The starting design is a 64-residue minibinder that sits against the strands and neighbouring loops of an ImmA/IrrE family metallo-endopeptidase from Pediococcus. All structures and binding outcomes here are predictions from modeled complexes, not measurements.

Target sequence: MDNLMTFLRDYAFSNQIGYQFDSIRKPDQAPKSDFSLRVVFMNNNWKNPNEIPFQFAHEISHILNGDSGSNNFCASSIYIKEEYAANKRATEILLEYCDLNNLAYFDSVKFMLAFGIPLKVGYVVDEVFKEHFGVQYSESYCEM

Starting binder sequence: SEEEIKKVASKISPDSENYLDLMIELFGLLLKKTGAFKSPKPNYDIEPYDKASEIFSKILKEKQ

Here is the predicted structure of the unmutated complex.
Amino acid sequence: MDNLMTFLRDYAFSNQIGYQFDSIRKPDQAPKSDFSLRVVFMNNNWKNPNEIPFQFAHEISHILNGDSGSNNFCASSIYIKEEYAANKRATEILLEYCDLNNLAYFDSVKFMLAFGIPLKVGYVVDEVFKEHFGVQYSESYCEM
Amino acid sequence: SEEEIKKVASKISPDSENYLDLMIELFGLLLKKTGAFKSPKPNYDIEPYDKASEIFSKILKEKQ
Repeated sequence: MDNLMTFLRDYAFSNQIGYQFDSIRKPDQAPKSDFSLRVVFMNNNWKNPNEIPFQFAHEISHILNGDSGSNNFCASSIYIKEEYAANKRATEILLEYCDLNNLAYFDSVKFMLAFGIPLKVGYVVDEVFKEHFGVQYSESYCEM
Repeated sequence: SEEEIKKVASKISPDSENYLDLMIELFGLLLKKTGAFKSPKPNYDIEPYDKASEIFSKILKEKQ
């Protein structure tokens, strides 16, 4: 955990992204990215502490993706696409950490358990694993 | 300015609905004071950034 958070902090700052972790917020208050400052504001009191590293990677990814605000035409559709892209990039960042630290995960479920990734993100993690480790997953399903 | 920093800091409470907006405003002011934030876009120098972050953390700890 300490090595992962150090990696994520270094990753953020190398991309000109600042971060603040605070303990003043309530346990149900989610992190937030500020796009004008390029700063991620994390909650150290978050109710599920194992989720904090993925939350950090997710918020970093919002800034990297340029997810800066609402769209006047279809805000909910844009939100869904932005969240998918942020979850995808966050997963890719965590896989980079694993590669750099020689951490091998056999399947996406073990990876998600190790990094506190919510189950609802599983379909995104599966897609990233297919791209990262090869296309065998999509061809074996024969889905059209 | 220091007066703006003190004014914003005095408004911060864990129970207020706008405390996150106030935290963002406070940190922005601190980044400008230490010279870490270089307008018109962020370009952070690590030493003034760390100074701003240290002051920010001290202020927030006083609110607990």

From the binder's second helix, Y19, L20, M23, I24 and F27 cover a target surface that includes Q20, D22, I24, R25, V39 and F41. The following loop brings binder F37, P42 and Y44 to target L37. The third helix runs past target F13 and Q20. Each mutant carries one replacement and is compared with the current lead, initially the starting design.

## Mutant 1: position 27

Replacing F with Y at position 27 makes predicted binding far weaker. Binder F27 rests against target Q20, V39 and F41, whereas the mutant cannot be placed with confidence. This largely nonpolar strand surface may have neither room nor a hydrogen-bond partner for the added hydroxyl.

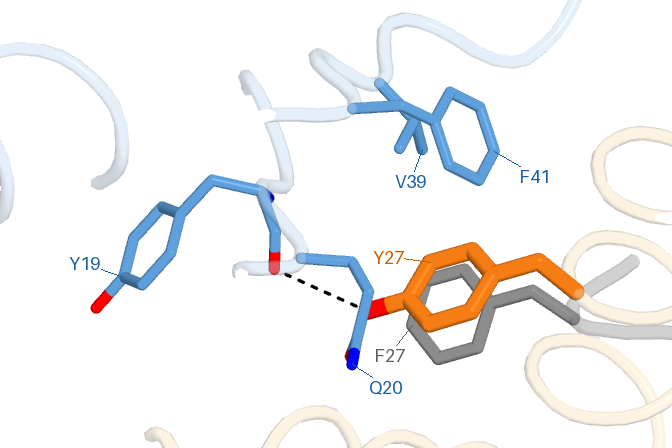
F to Y at position 27, with the old side chain gray, the new one orange, and target Y19, Q20, V39 and F41 blue. The close-ups each come from a single predicted structure, whose polar contacts are dashed; a bond that most other predictions lack is treated as absent in the text.

## Mutant 2: position 37

F to E at position 37 scores far below the current lead. The original loop residue makes a hydrophobic contact with target L37, and no reliable complex emerges with glutamate. A carboxylate is probably a poor partner for that leucine.

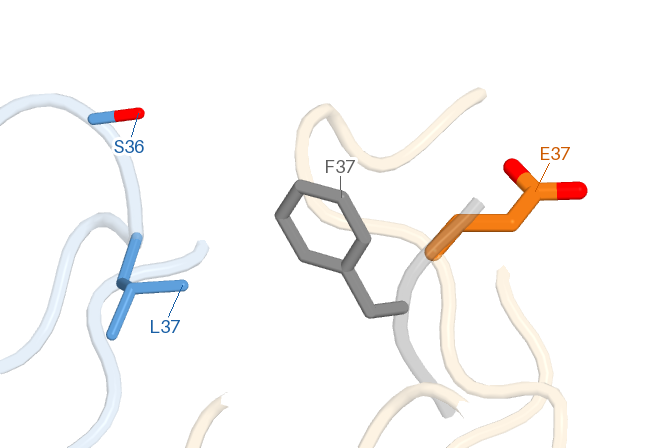
F to E at position 37, beside target S36 and L37.

## Mutant 3: position 56

F to S at position 56 ranks lower. In the third helix, phenylalanine lies against target Q20, which serine only grazes, so lost coverage is a plausible cause. Other contacts also shift, with binder P42 leaving target L37 and R38.

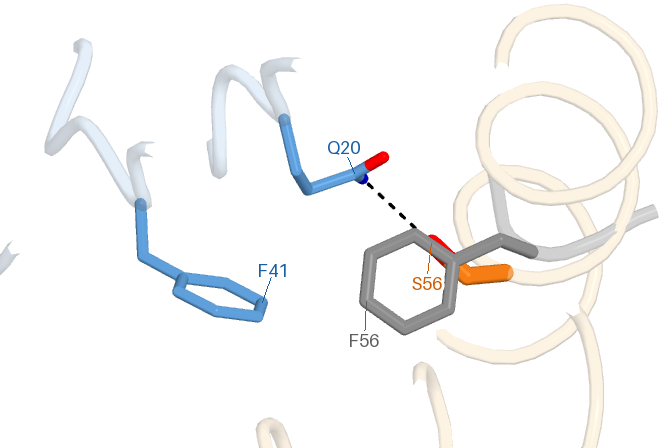
F to S at position 56, with target Q20 and F41.

## Mutant 4: position 23

M to E at position 23 comes out behind in the prediction. Methionine lies against target D22, so glutamate brings two negative charges together. It also forms a salt bridge with target R25, which apparently does not offset the repulsion.

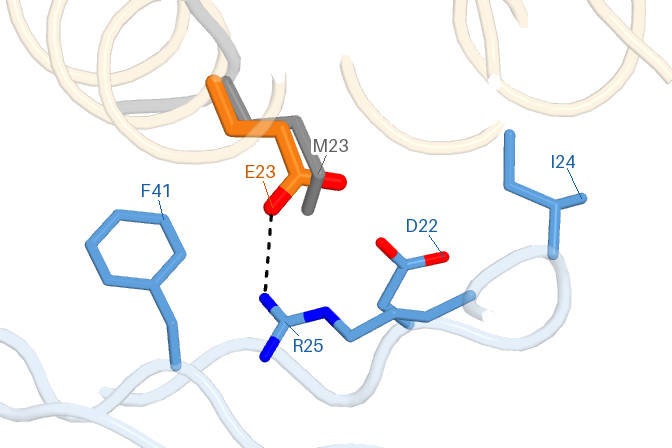
M to E at position 23, near target D22 and R25.

## Mutant 5: position 44

Y to T at position 44 is predicted to be very harmful. This loop tyrosine touches target F13 and V39 and hydrogen-bonds to the backbone of target L37, while its own backbone bonds to target Q16. The mutant's placement is uncertain, perhaps because threonine is too short to span the same surface.

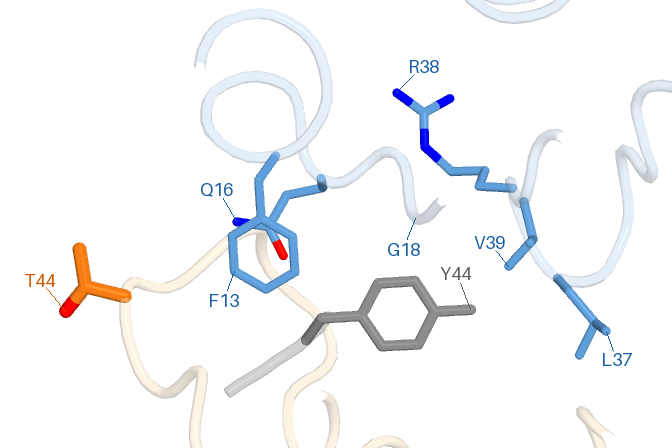
Y to T at position 44, overlaid on the earlier pose, with target F13, Q16, L37 and V39.

## Mutant 6: position 19

Y to L at position 19 scores far above the starting design and becomes the current lead. Leucine keeps tyrosine's contacts with target loop residues I24 and R25 but gives up a hydrogen bond to target Q29. Binder M23 now reaches target R25, and binder L60 and Q64 reach target I24, although binder Y44 loses target V39. The smaller nonpolar side chain may let the binder settle more closely around this loop.

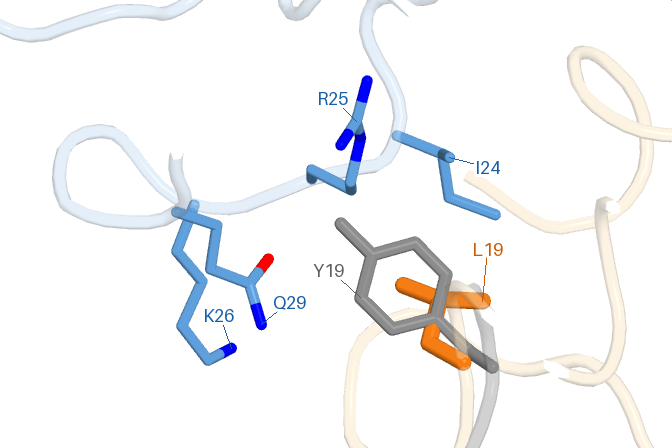
Y to L at position 19, with target I24, R25 and Q29.

## Mutant 7: position 46

I to K at position 46 ranks about level with the current lead and is not kept. In that lead, isoleucine has no consistent target contact, while lysine reaches target F13. This third-helix position appears to contribute little with either residue.

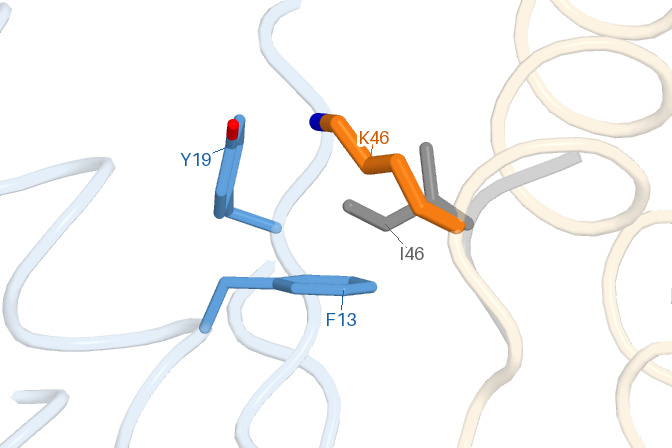
I to K at position 46, near target F13 and Y19.

## Mutant 8: position 56

F to M at position 56 is predicted to be harmless but no better, so F stays. Methionine retains the contact with target Q20 and loses the one with target F41, while binder Y49 rearranges its contacts. Unlike serine, it probably supplies enough nonpolar bulk to stand in for the ring.

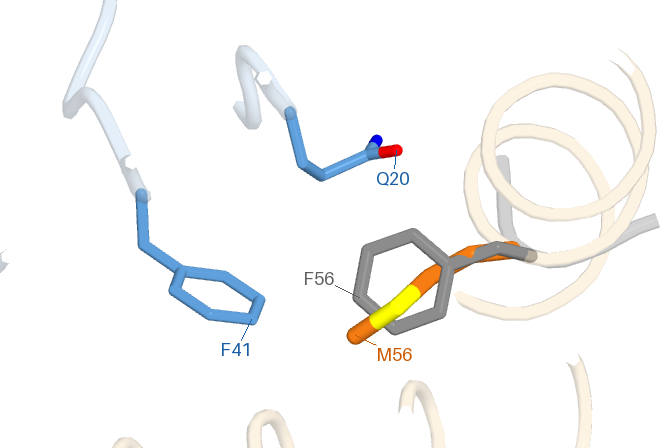
F to M at position 56, beside target Q20 and F41.

## Mutant 9: position 13

S to E at position 13 leaves predicted binding essentially unchanged and is not carried forward. The loop serine only brushes target I24, and glutamate finds no lasting partner, consistent with a position at the margin of the interface.

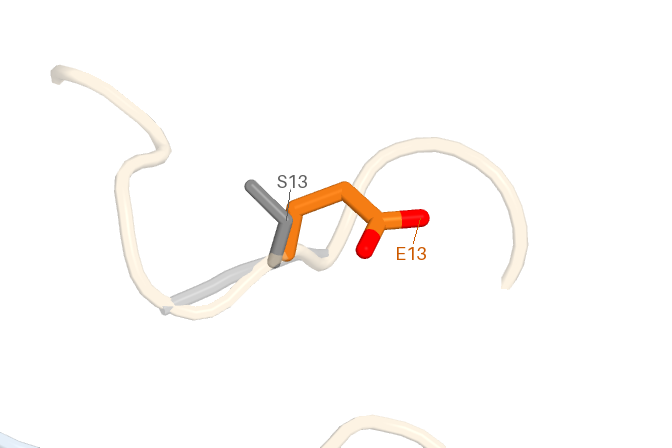
S to E at position 13, with no target residue close enough to draw.

## Mutant 10: position 57

S to Q at position 57 ranks higher and becomes the current lead. Serine scarcely reaches target Q20, whereas glutamine hydrogen-bonds to both Q20 and the backbone of target F21. The longer polar side chain likely helps by bridging the gap between the third helix and this strand. Elsewhere, binder Y44 regains target V39 and binder L60 loses target I24.

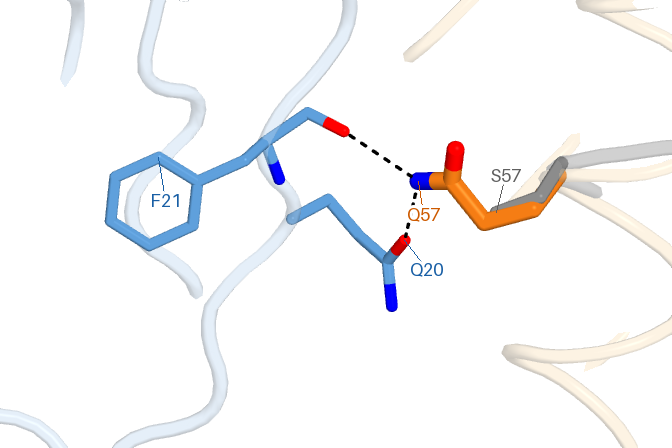
S to Q at position 57, with target Q20 and F21.

## Mutant 11: position 57

Q to N at position 57 scores about the same, and Q is retained. The shorter amide keeps the hydrogen bond to target Q20 but not the one to the target F21 backbone. The Q20 bond may be the more important, or renewed contact between binder L60 and target I24 may compensate.

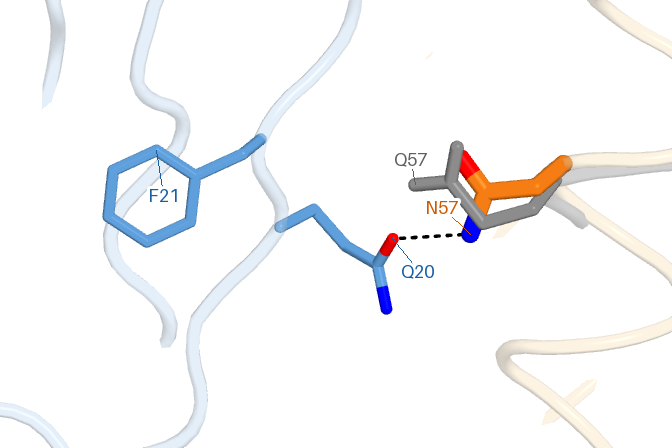
Q to N at position 57, with target Q20 and F21.

## Mutant 12: position 42

P to G at position 42 is neutral in the prediction, so the current lead stands. Proline's contacts with target L37 and R38 disappear, and glycine only skims target Q16. A new hydrogen bond from binder N43 to target Q16 may balance the loss.

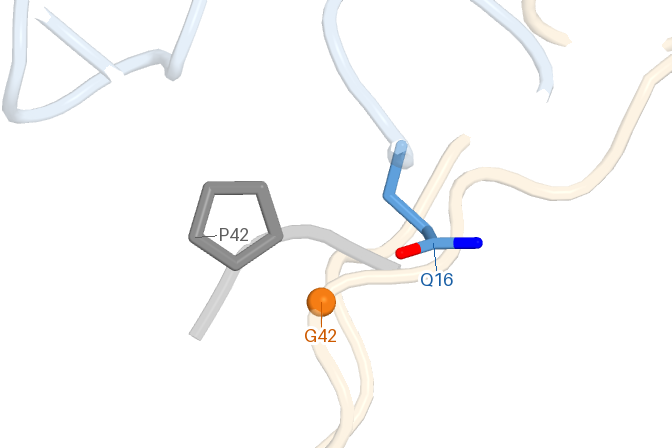
P to G at position 42, with the old binder overlaid on the new pose near target Q16.

## Mutant 13: position 23

M to Y at position 23 ranks far lower. Methionine fits against target D22 and R25, but the mutant has no dependable binding position. A broad, rigid ring may not fit where a flexible chain does.

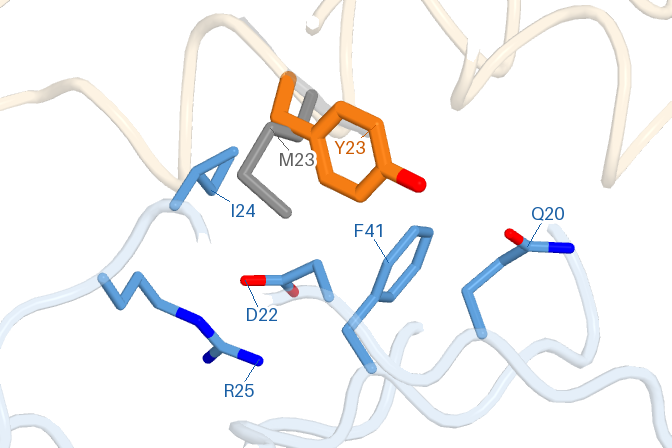
M to Y at position 23, among target D22, I24, R25 and F41.

## Mutant 14: position 19

L to Y at position 19, which restores the starting residue, weakens predicted binding. Both residues touch target I24 and R25, but with tyrosine, binder M23 loses target R25 and binder Q64 no longer rests against target S23. This again suggests that leucine acts through the fit of surrounding residues.

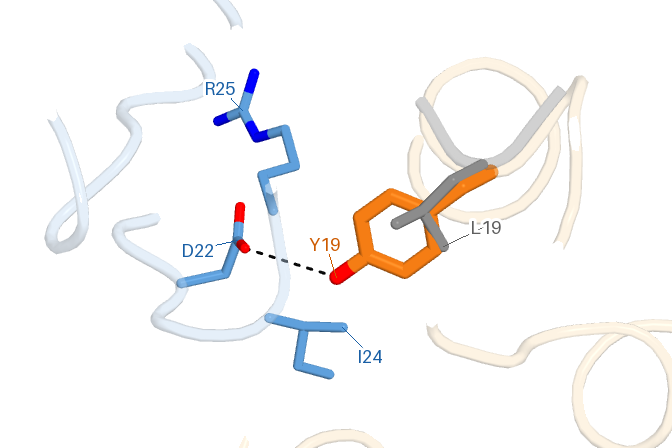
L to Y at position 19, near target D22, I24 and R25.

## Mutant 15: position 27

F to N at position 27 comes out far behind in the prediction. Without the ring that covers target Q20, V39 and F41, no convincing complex is obtained. Asparagine is probably too small and polar for this patch.

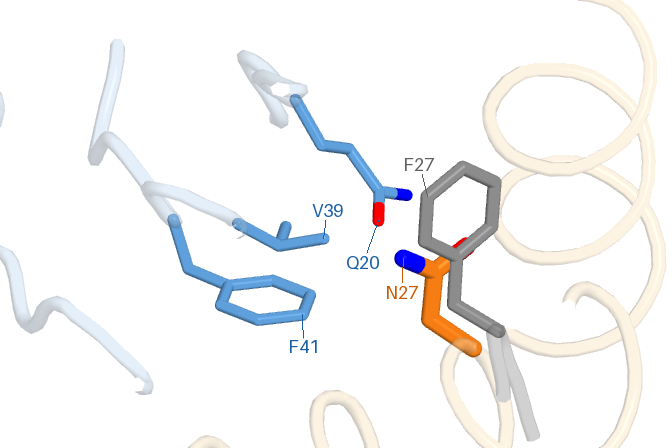
F to N at position 27, with target Q20, V39 and F41.

## Mutant 16: position 27

F to E at position 27 scores far below the current lead. The binder's placement is again uncertain. Taking phenylalanine's place against target V39 and F41 would presumably require the costly removal of water from a charged group.

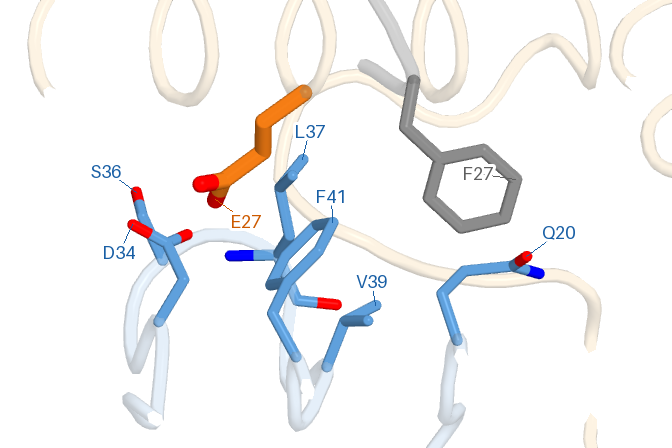
F to E at position 27, overlaid on the earlier pose, with target Q20, V39 and F41.

## Mutant 17: position 56

With F to Q at position 56, predicted binding is far weaker. Phenylalanine lies against target Q20, while the mutant yields no trustworthy arrangement. Glutamine is close in size to the tolerated methionine, which points to polarity as the problem. The contacts do not explain why the penalty is larger than for serine, which was tested in an earlier lead.

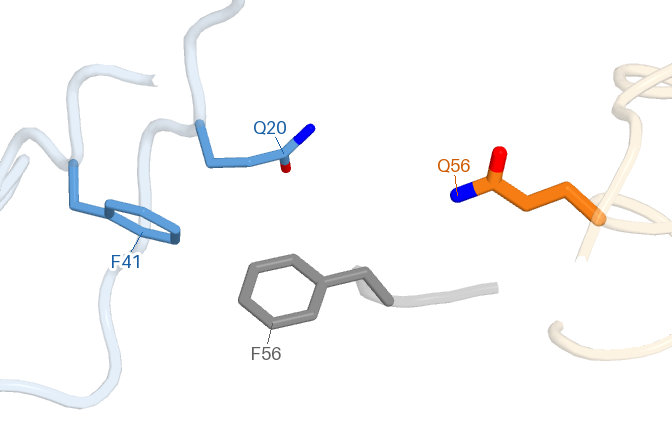
F to Q at position 56, overlaid on the earlier pose, with target Q20 and F41.

## The final design and the target's preferences

The best design is mutant 10, which combines Y to L at position 19 with S to Q at position 57. It ranks far above the start, and its interface is predicted with confidence.

Final binder sequence: SEEEIKKVASKISPDSENLLDLMIELFGLLLKKTGAFKSPKPNYDIEPYDKASEIFQKILKEKQ

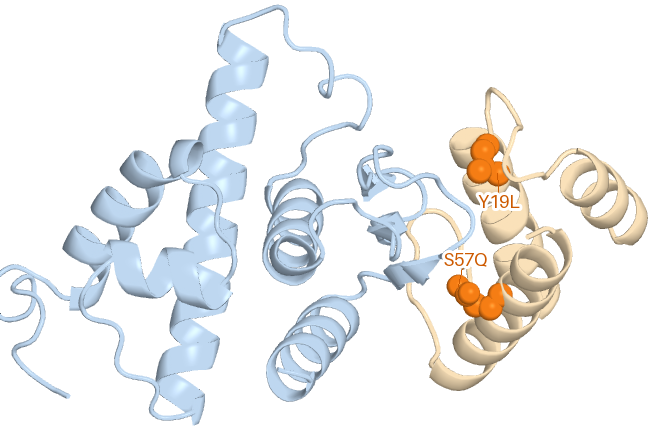
The final complex, with the target pale blue, the binder pale orange, and the replaced side chains L19 and Q57 as orange spheres.

The predictions favor a binder that covers the target's strands with well-fitted nonpolar and aromatic side chains. Binder F27 lies over target Q20, V39 and F41, binder F37 meets target L37, and binder Y44 combines contact at target V39 with hydrogen bonds. Position 56 favors a large nonpolar residue, F or M, against target Q20. Along target D22, I24 and R25, leucine is preferred at binder position 19 and flexible, uncharged methionine at 23.

An amide at position 57, Q or N, is favored as a hydrogen-bond partner for target Q20. Binder Y49 and S53 also bond to this strand, though neither was varied. Positions 13, 42 and 46 each tolerate the one replacement tried.

The predictions disfavor polar replacements for the phenylalanines at 27, 37 and 56, a short threonine at 44, a negative charge beside target D22, and tyrosine at binder positions 19, 23 or 27.